# Reading a minibinder's interface with an F420-dependent oxidoreductase

The target is a PPOX class F420-dependent oxidoreductase of the TIGR03618 family, from Actinomycetes. The site spans strands, loops and helices, and mixes hydrophobic side chains with positively charged ones.

Target sequence: MTAATTDATTTDTATPDDGPRPLAETLDEAYLSFWREYHLCTLTTLRPDGTPHVVPVGVTFDPDTGIARVITGRDSRKARNVRAAGPAGARAAVCQTDRKRWATLEGTAFLRDDPASVADAERRYAERYRPPSANPDRVVIEIHVTRTLGRA

Starting minibinder, 88 residues: SRHLSKEEINQIRILVAEARKLIEQHEKGEISAAEFIRLMSPTMAQIFAILAKRTAPTKTKEEKEVEKLVKPVNEYYVHVVIEYAQNQ

A model of the two together, with the target as the first chain:
Amino acid sequence: MTAATTDATTTDTATPDDGPRPLAETLDEAYLSFWREYHLCTLTTLRPDGTPHVVPVGVTFDPDTGIARVITGRDSRKARNVRAAGPAGARAAVCQTDRKRWATLEGTAFLRDDPASVADAERRYAERYRPPSANPDRVVIEIHVTRTLGRA
Amino acid sequence: SRHLSKEEINQIRILVAEARKLIEQHEKGEISAAEFIRLMSPTMAQIFAILAKRTAPTKTKEEKEVEKLVKPVNEYYVHVVIEYAQNQ
């Protein structure tokens, strides 16, 4: 469990005196609304050799839990990159832009393949985007967000 | 600071009609996701290039109307891109 920090160029309302707070309480509504709008995102993960892999994805962000989700096939490069990092998790970032607005969520990513987690991620994806096509090999990359950047 | 001209509004309507034809072809399976993306990308780029010409702080009725027409074709396009990259 980690408390997320906000980039100095955005409003950071988290304080040490109150202990960790959900991101929903520390991020402004414009930033949260931007993550609910229908946008193409990118996901950055690292290959085992440390080189970056960047591809288009859909993202769903839950500010109450601080988790950003990406659905993908189990054997995709992004899934393999997260799996290869082991139980400590993979460094990952997701980004979306809309002209001068942009937002990045950085954190530690873990792979989930249990049916409940996949179904939940698919439901969240459908709420933001469209019902995803059927994919029996689907897994979820769960990014536990530790830092937010951007200006929405 | 300006609003879109009548000609610019009409051009967006034409491009949306072209986008809708491509969507129909992809929905019927007549073109692949890759071919759809190849053909749709310049159409969407032209739509957004025209929309970007509006610098006025408020939108006219016509500007709001064409944005409503663009939204579903853009959303379809984005979804196809996300799913095309699904196994990357």

The binder's third helix lies across target Y38, L40, P56, V57, G58, Y125 and Y129, ending near R77 and K78. Its second helix passes target R99.

All structures and binding outcomes here are computer predictions, not measurements. Each trial mutates the running best, initially the starting design, and is compared with it.

## 1. What does E83H/Q86L do?

Result: The variant ranks far lower, so the starting design stays.

In the starting design, binder E83 hydrogen-bonds to target S133, and binder Q86 to target T72, G73 and K78. The variant cannot be placed reliably, so its contacts are unknown. Losing these polar side chains may loosen the end of the third helix.

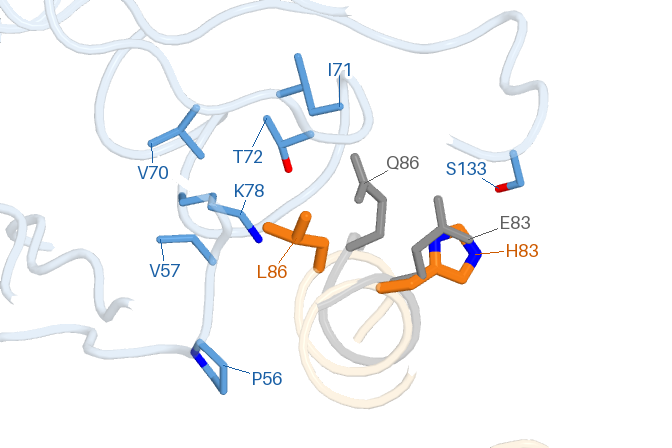
E83H/Q86L overlaid on the starting pose near target T72, K78 and S133, with old side chains gray, new ones orange and target residues blue. These views use one predicted model apiece and draw its polar contacts as dashes; the text goes by what most predictions agree on, which may be fewer bonds.

## 2. How does E75Q/Q86E fare?

Result: Predicted affinity increases, and this becomes the running best.

Binder position 75 meets target Y38 as before. Binder E86 gives up hydrogen bonds to the backbone of target T72 and G73 but forms a salt bridge with target R138. That charge pairing is a plausible source of the gain, though the mutations are not tested separately.

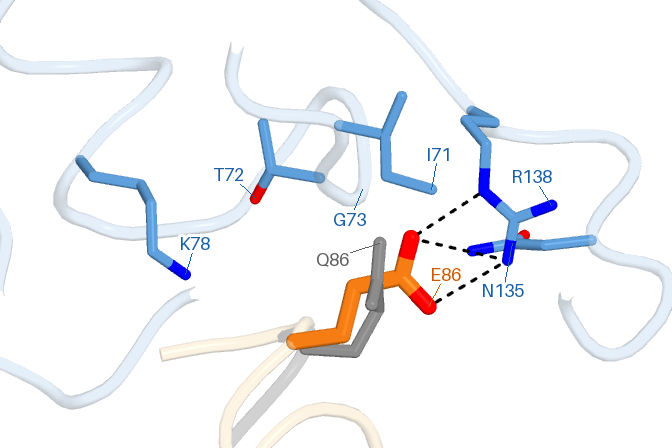
Q86E among target T72, G73, K78, N135 and R138.

## 3. What comes of V78I/N87Y?

Result: The ranking is about the same, and neither mutation is kept.

Binder I78 rests against target Y38 and L40, as valine does. In the binder's tail, N87 only grazes the target, whereas Y87 contacts target G73 and hydrogen-bonds to N135. Extra contacts do not guarantee a higher rank.

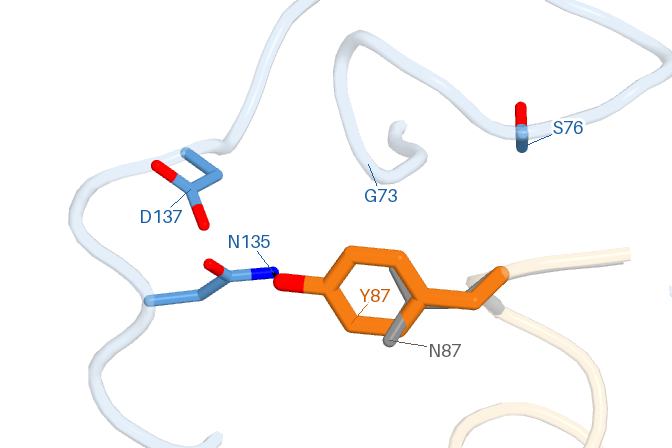
N87Y near target G73, S76 and N135.

## 4. Where does H79E/N87L rank?

Result: It ranks far lower and is set aside.

Binder H79, on the third helix, hydrogen-bonds to target Y125 and lies against R130. Glutamate keeps those contacts and adds target Y38 and Y129, while binder L87 stays peripheral. The contacts do not explain the drop, although a carboxylate may be costly to strip of water among aromatic rings.

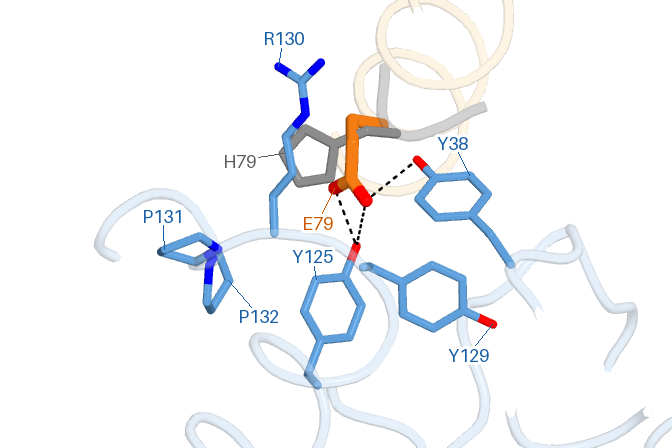
H79E with target Y38, Y125, Y129 and R130.

## 5. What happens with F48L/I82F?

Result: Predicted affinity decreases sharply, leaving the running best unchanged.

Binder I82 sits in a pocket formed by target L40, V57, G58, Y125 and Y129. Phenylalanine reaches the same residues, but binder H79 loses its hold on target Y125, suggesting that the ring crowds the site. Binder position 48 also loses its faint contact with target R99, so either mutation could contribute.

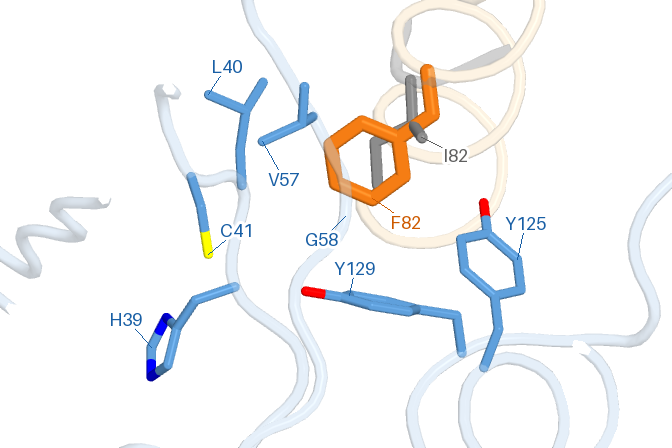
I82F among target L40, V57, G58, Y125 and Y129.

## 6. How does H79E/N87Q compare?

Result: This pair underperforms in silico by a wide margin and is dropped.

Here binder E79 touches only target R130, without histidine's hydrogen bond to Y125, and binder Q87 remains at the fringe. Both H79E variants fall steeply and lose packing between binder E83 and target S133, which casts suspicion on their shared mutation.

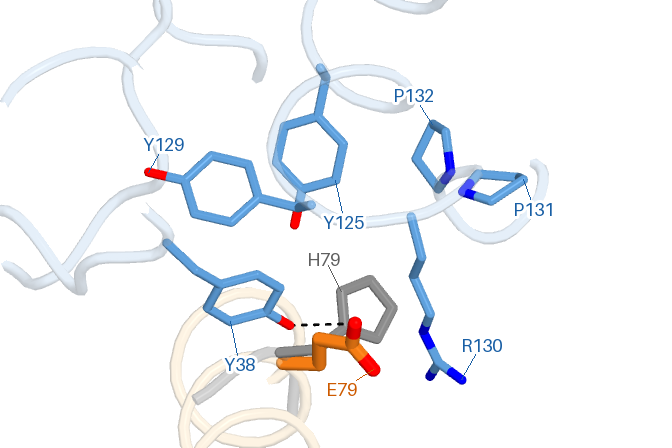
H79E beside target Y38, Y125, Y129 and R130.

## 7. What does L51E/V78I do?

Result: The variant outperforms the running best in silico and replaces it.

On the binder's second helix, L51 has no lasting target contact, but E51 forms a salt bridge with target R99. Binder I78 adds target H39 to its contacts with Y38 and L40, while binder H79 lets go of target Y125. Since V78I brings no gain alongside N87Y, the salt bridge seems the likelier contributor.

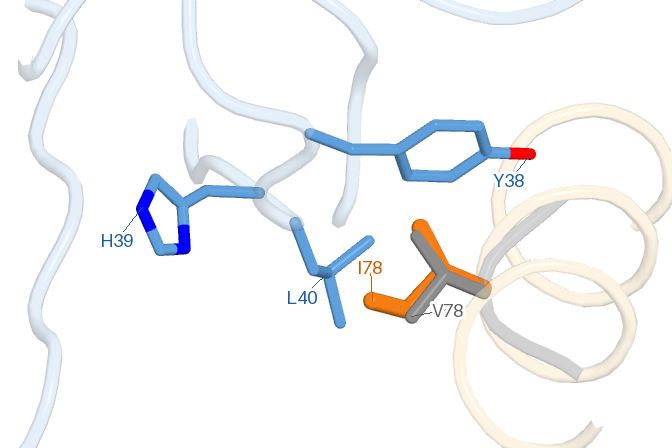
V78I next to target Y38, H39 and L40.

## 8. How does Y76E/N87L fare?

Result: Predicted affinity is essentially unchanged, and the running best stays.

Binder Y76 only brushes target R130, while E76 makes a salt bridge with it. Binder L87 again hardly engages. The new charge pair brings no evident benefit, perhaps because water competes well for an arginine on a loop.

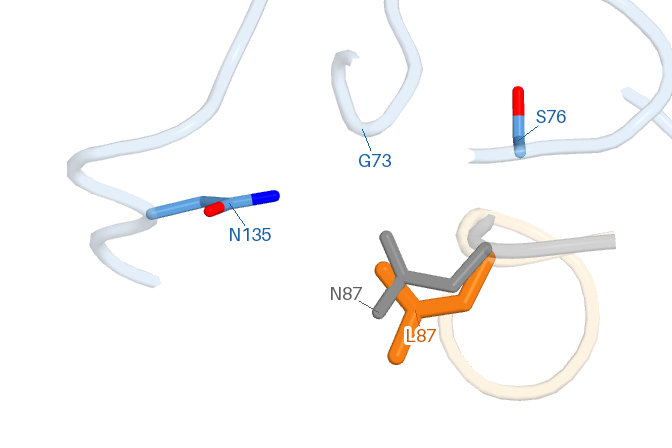
N87L near target G73, S76 and N135.

## 9. What comes of H79Q/N87W?

Result: The design ranks lower and is not kept.

Binder H79 now contacts only target R130. Glutamine retains that and adds hydrogen bonds to target Y38 and Y125, while binder W87 settles against target N135. These gains do not account for the decline, but every replacement of H79 so far accompanies a loss, suggesting that its ring suits this spot.

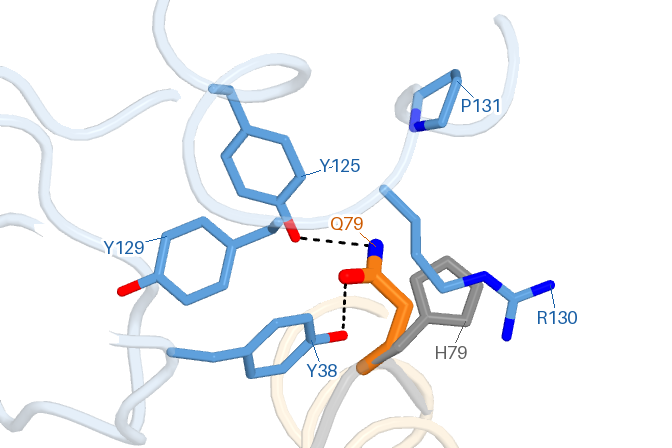
H79Q with target Y38, Y125, Y129 and R130.

## 10. Where does Q75D/I82F rank?

Result: It ranks far lower, and both mutations are discarded.

Binder D75 preserves the contacts with target Y38, and binder F82 touches the same pocket residues as isoleucine, so no lost partner explains the fall. A second steep drop with I82F suggests that the rigid ring fits poorly, although aspartate may add its own cost.

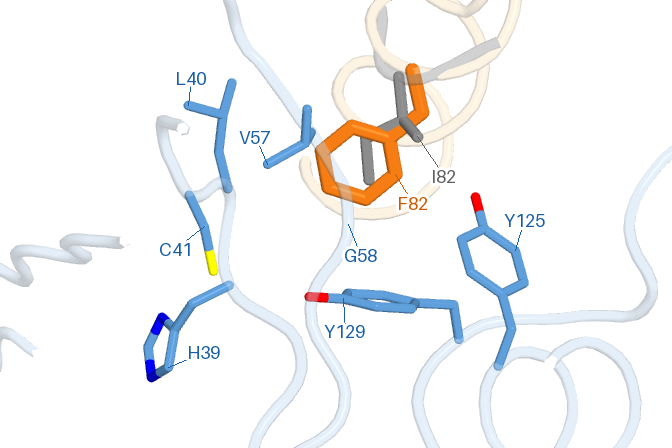
I82F surrounded by target L40, V57, G58, Y125 and Y129.

## 11. What happens with E51Q/A85L?

Result: A large decrease in predicted affinity leaves the running best in place.

Neutral Q51 on the binder loses the salt bridge to target R99. Binder L85 still meets target P56 but lacks alanine's backbone hydrogen bond to target K78. Contacts with target Y38 shift toward binder K71 and N74, as though the larger side chain displaces the third helix. Both changes may matter.

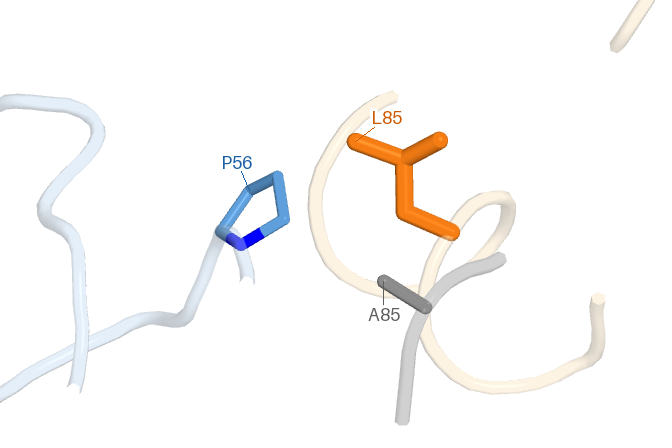
A85L beside target P56.

## 12. How does A52D/Q75E compare?

Result: It ranks higher, and both mutations carry forward.

Binder A52 scarcely reaches target R99, whereas D52 lies against it and forms a salt bridge, joining binder E51 around the positive charge. Binder position 75 returns to its starting glutamate with the same contacts to target Y38. The added salt bridge is the more visible explanation, but its effect is not isolated.

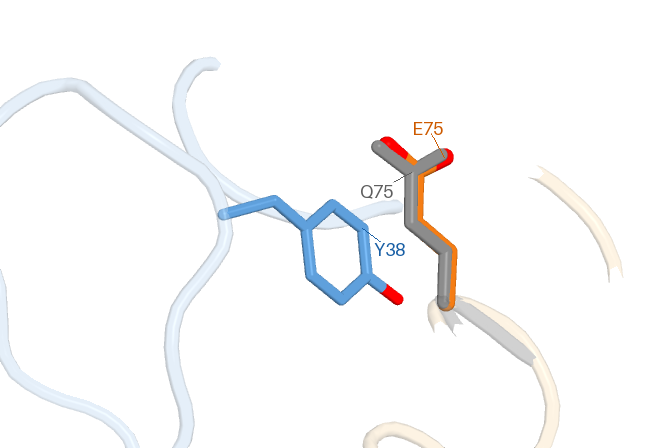
Q75E beside target Y38.

## 13. What does I82V/N87H do?

Result: The pair underperforms in silico and is set aside.

Valine is one carbon smaller than isoleucine, and at binder position 82 it keeps target V57, G58 and Y125 but loses L40 and Y129. Binder H87 is as marginal as the asparagine it replaces. An underfilled pocket is the likely cost.

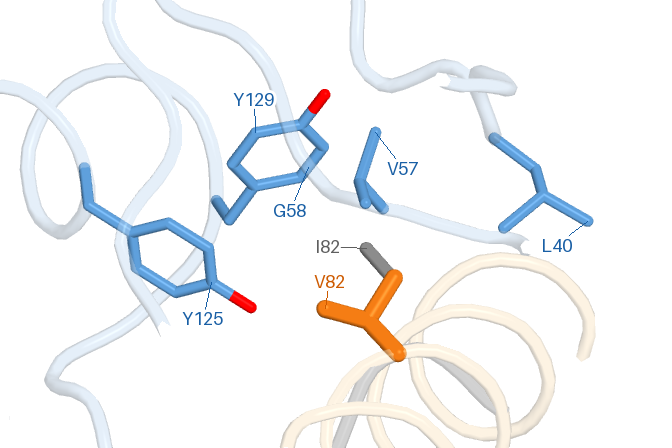
I82V among target L40, V57, G58, Y125 and Y129.

## 14. How does R54L/I82Q fare?

Result: Predicted affinity decreases, so the running best holds.

Binder position 54, in a loop, makes no stable target contact with either side chain. Binder Q82 reaches all of isoleucine's partners and adds a hydrogen bond to target Y125. That bond may not repay the cost of burying a polar amide in a largely hydrophobic pocket.

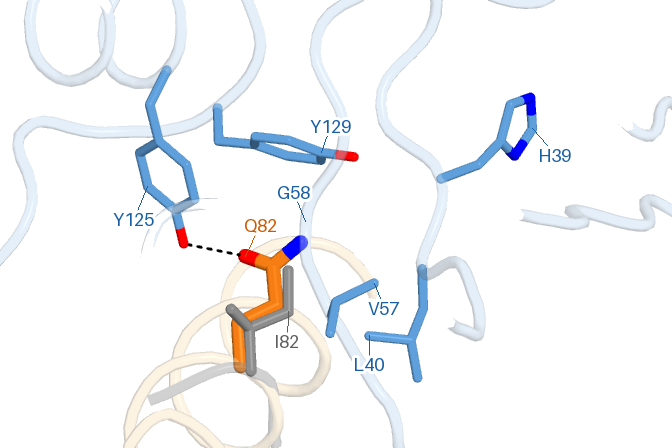
I82Q with target L40, V57, G58, Y125 and Y129.

## 15. What comes of I82V/A85L?

Result: The variant underperforms heavily in silico and is dropped.

Binder V82 again loses target L40 and Y129. Binder L85 keeps alanine's contacts this time, but binder V81 separates from target P56, as in trial 11. The fall is steeper than with I82V/N87H, consistent with leucine being too bulky at position 85.

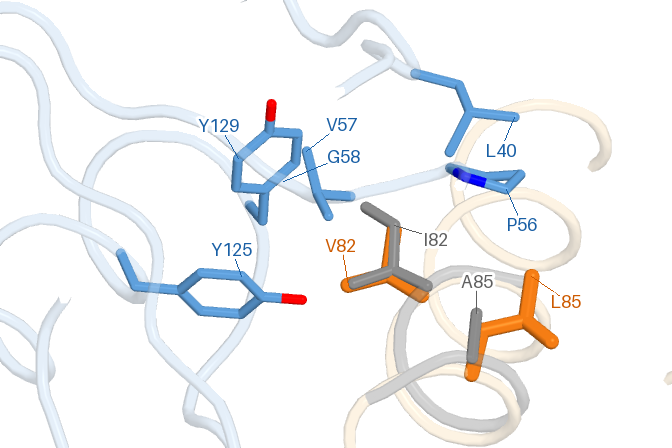
I82V/A85L near target L40, P56, V57, Y125 and Y129.

## 16. Where does E75D/Y76R rank?

Result: It ranks lower, and neither mutation is kept.

Binder D75 maintains the contacts with target Y38. Binder R76 presses against target R130, which tyrosine only skims, bringing like charges together. Repulsion or the shorter side chain at 75 may outweigh the restored hydrogen bond between binder H79 and target Y125.

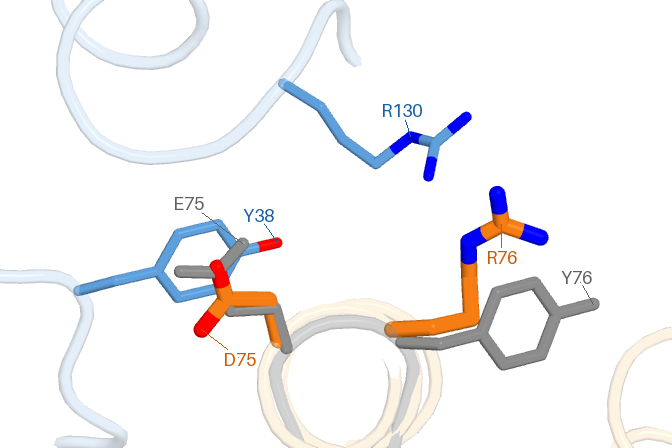
E75D/Y76R with target Y38 and R130.

## What this target wants from a binder

The overall best is the design from trial 12. It differs from the start by L51E/A52D/V78I/Q86E, ranks far higher, and has a confidently predicted interface.

Final sequence: SRHLSKEEINQIRILVAEARKLIEQHEKGEISAAEFIRLMSPTMAQIFAIEDKRTAPTKTKEEKEVEKLVKPVNEYYIHVVIEYAENQ

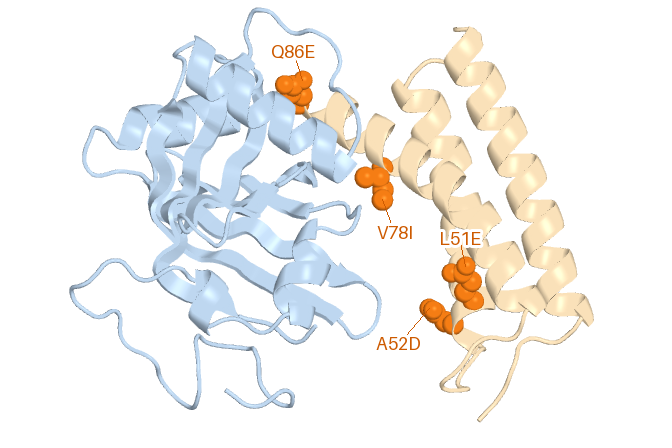
The final complex, with the target pale blue, the binder pale orange and side chains that differ from the start as orange spheres.

The predictions favor a hydrophobic face on the binder's third helix, with closely matched side chain sizes. Binder I82 fills the pocket between target L40, V57 and the tyrosines Y125 and Y129. Binder I78 covers the target's Y38 to L40 loop, while binder V81 and the small A85 sit against target P56.

Around that face, they favor acidic side chains facing particular arginines: binder E51 and D52 at target R99, and binder E86 at target R138. The best design also keeps binder F48, E75, H79 and E83 against target R99, Y38, R130 and S133, respectively, and the backbone of binder Q88 bonds to target R77 and K78. Binder position 87 shows no clear preference.

Because the mutations come in pairs, individual effects remain inferences. Still, the predictions argue against an aromatic, smaller or polar residue at binder position 82, leucine at 85, glutamate or glutamine at 79, and replacing the polar residues at 83 and 86 together. Aspartate at 75 and arginine at 76 likewise appear only in lower-ranked designs.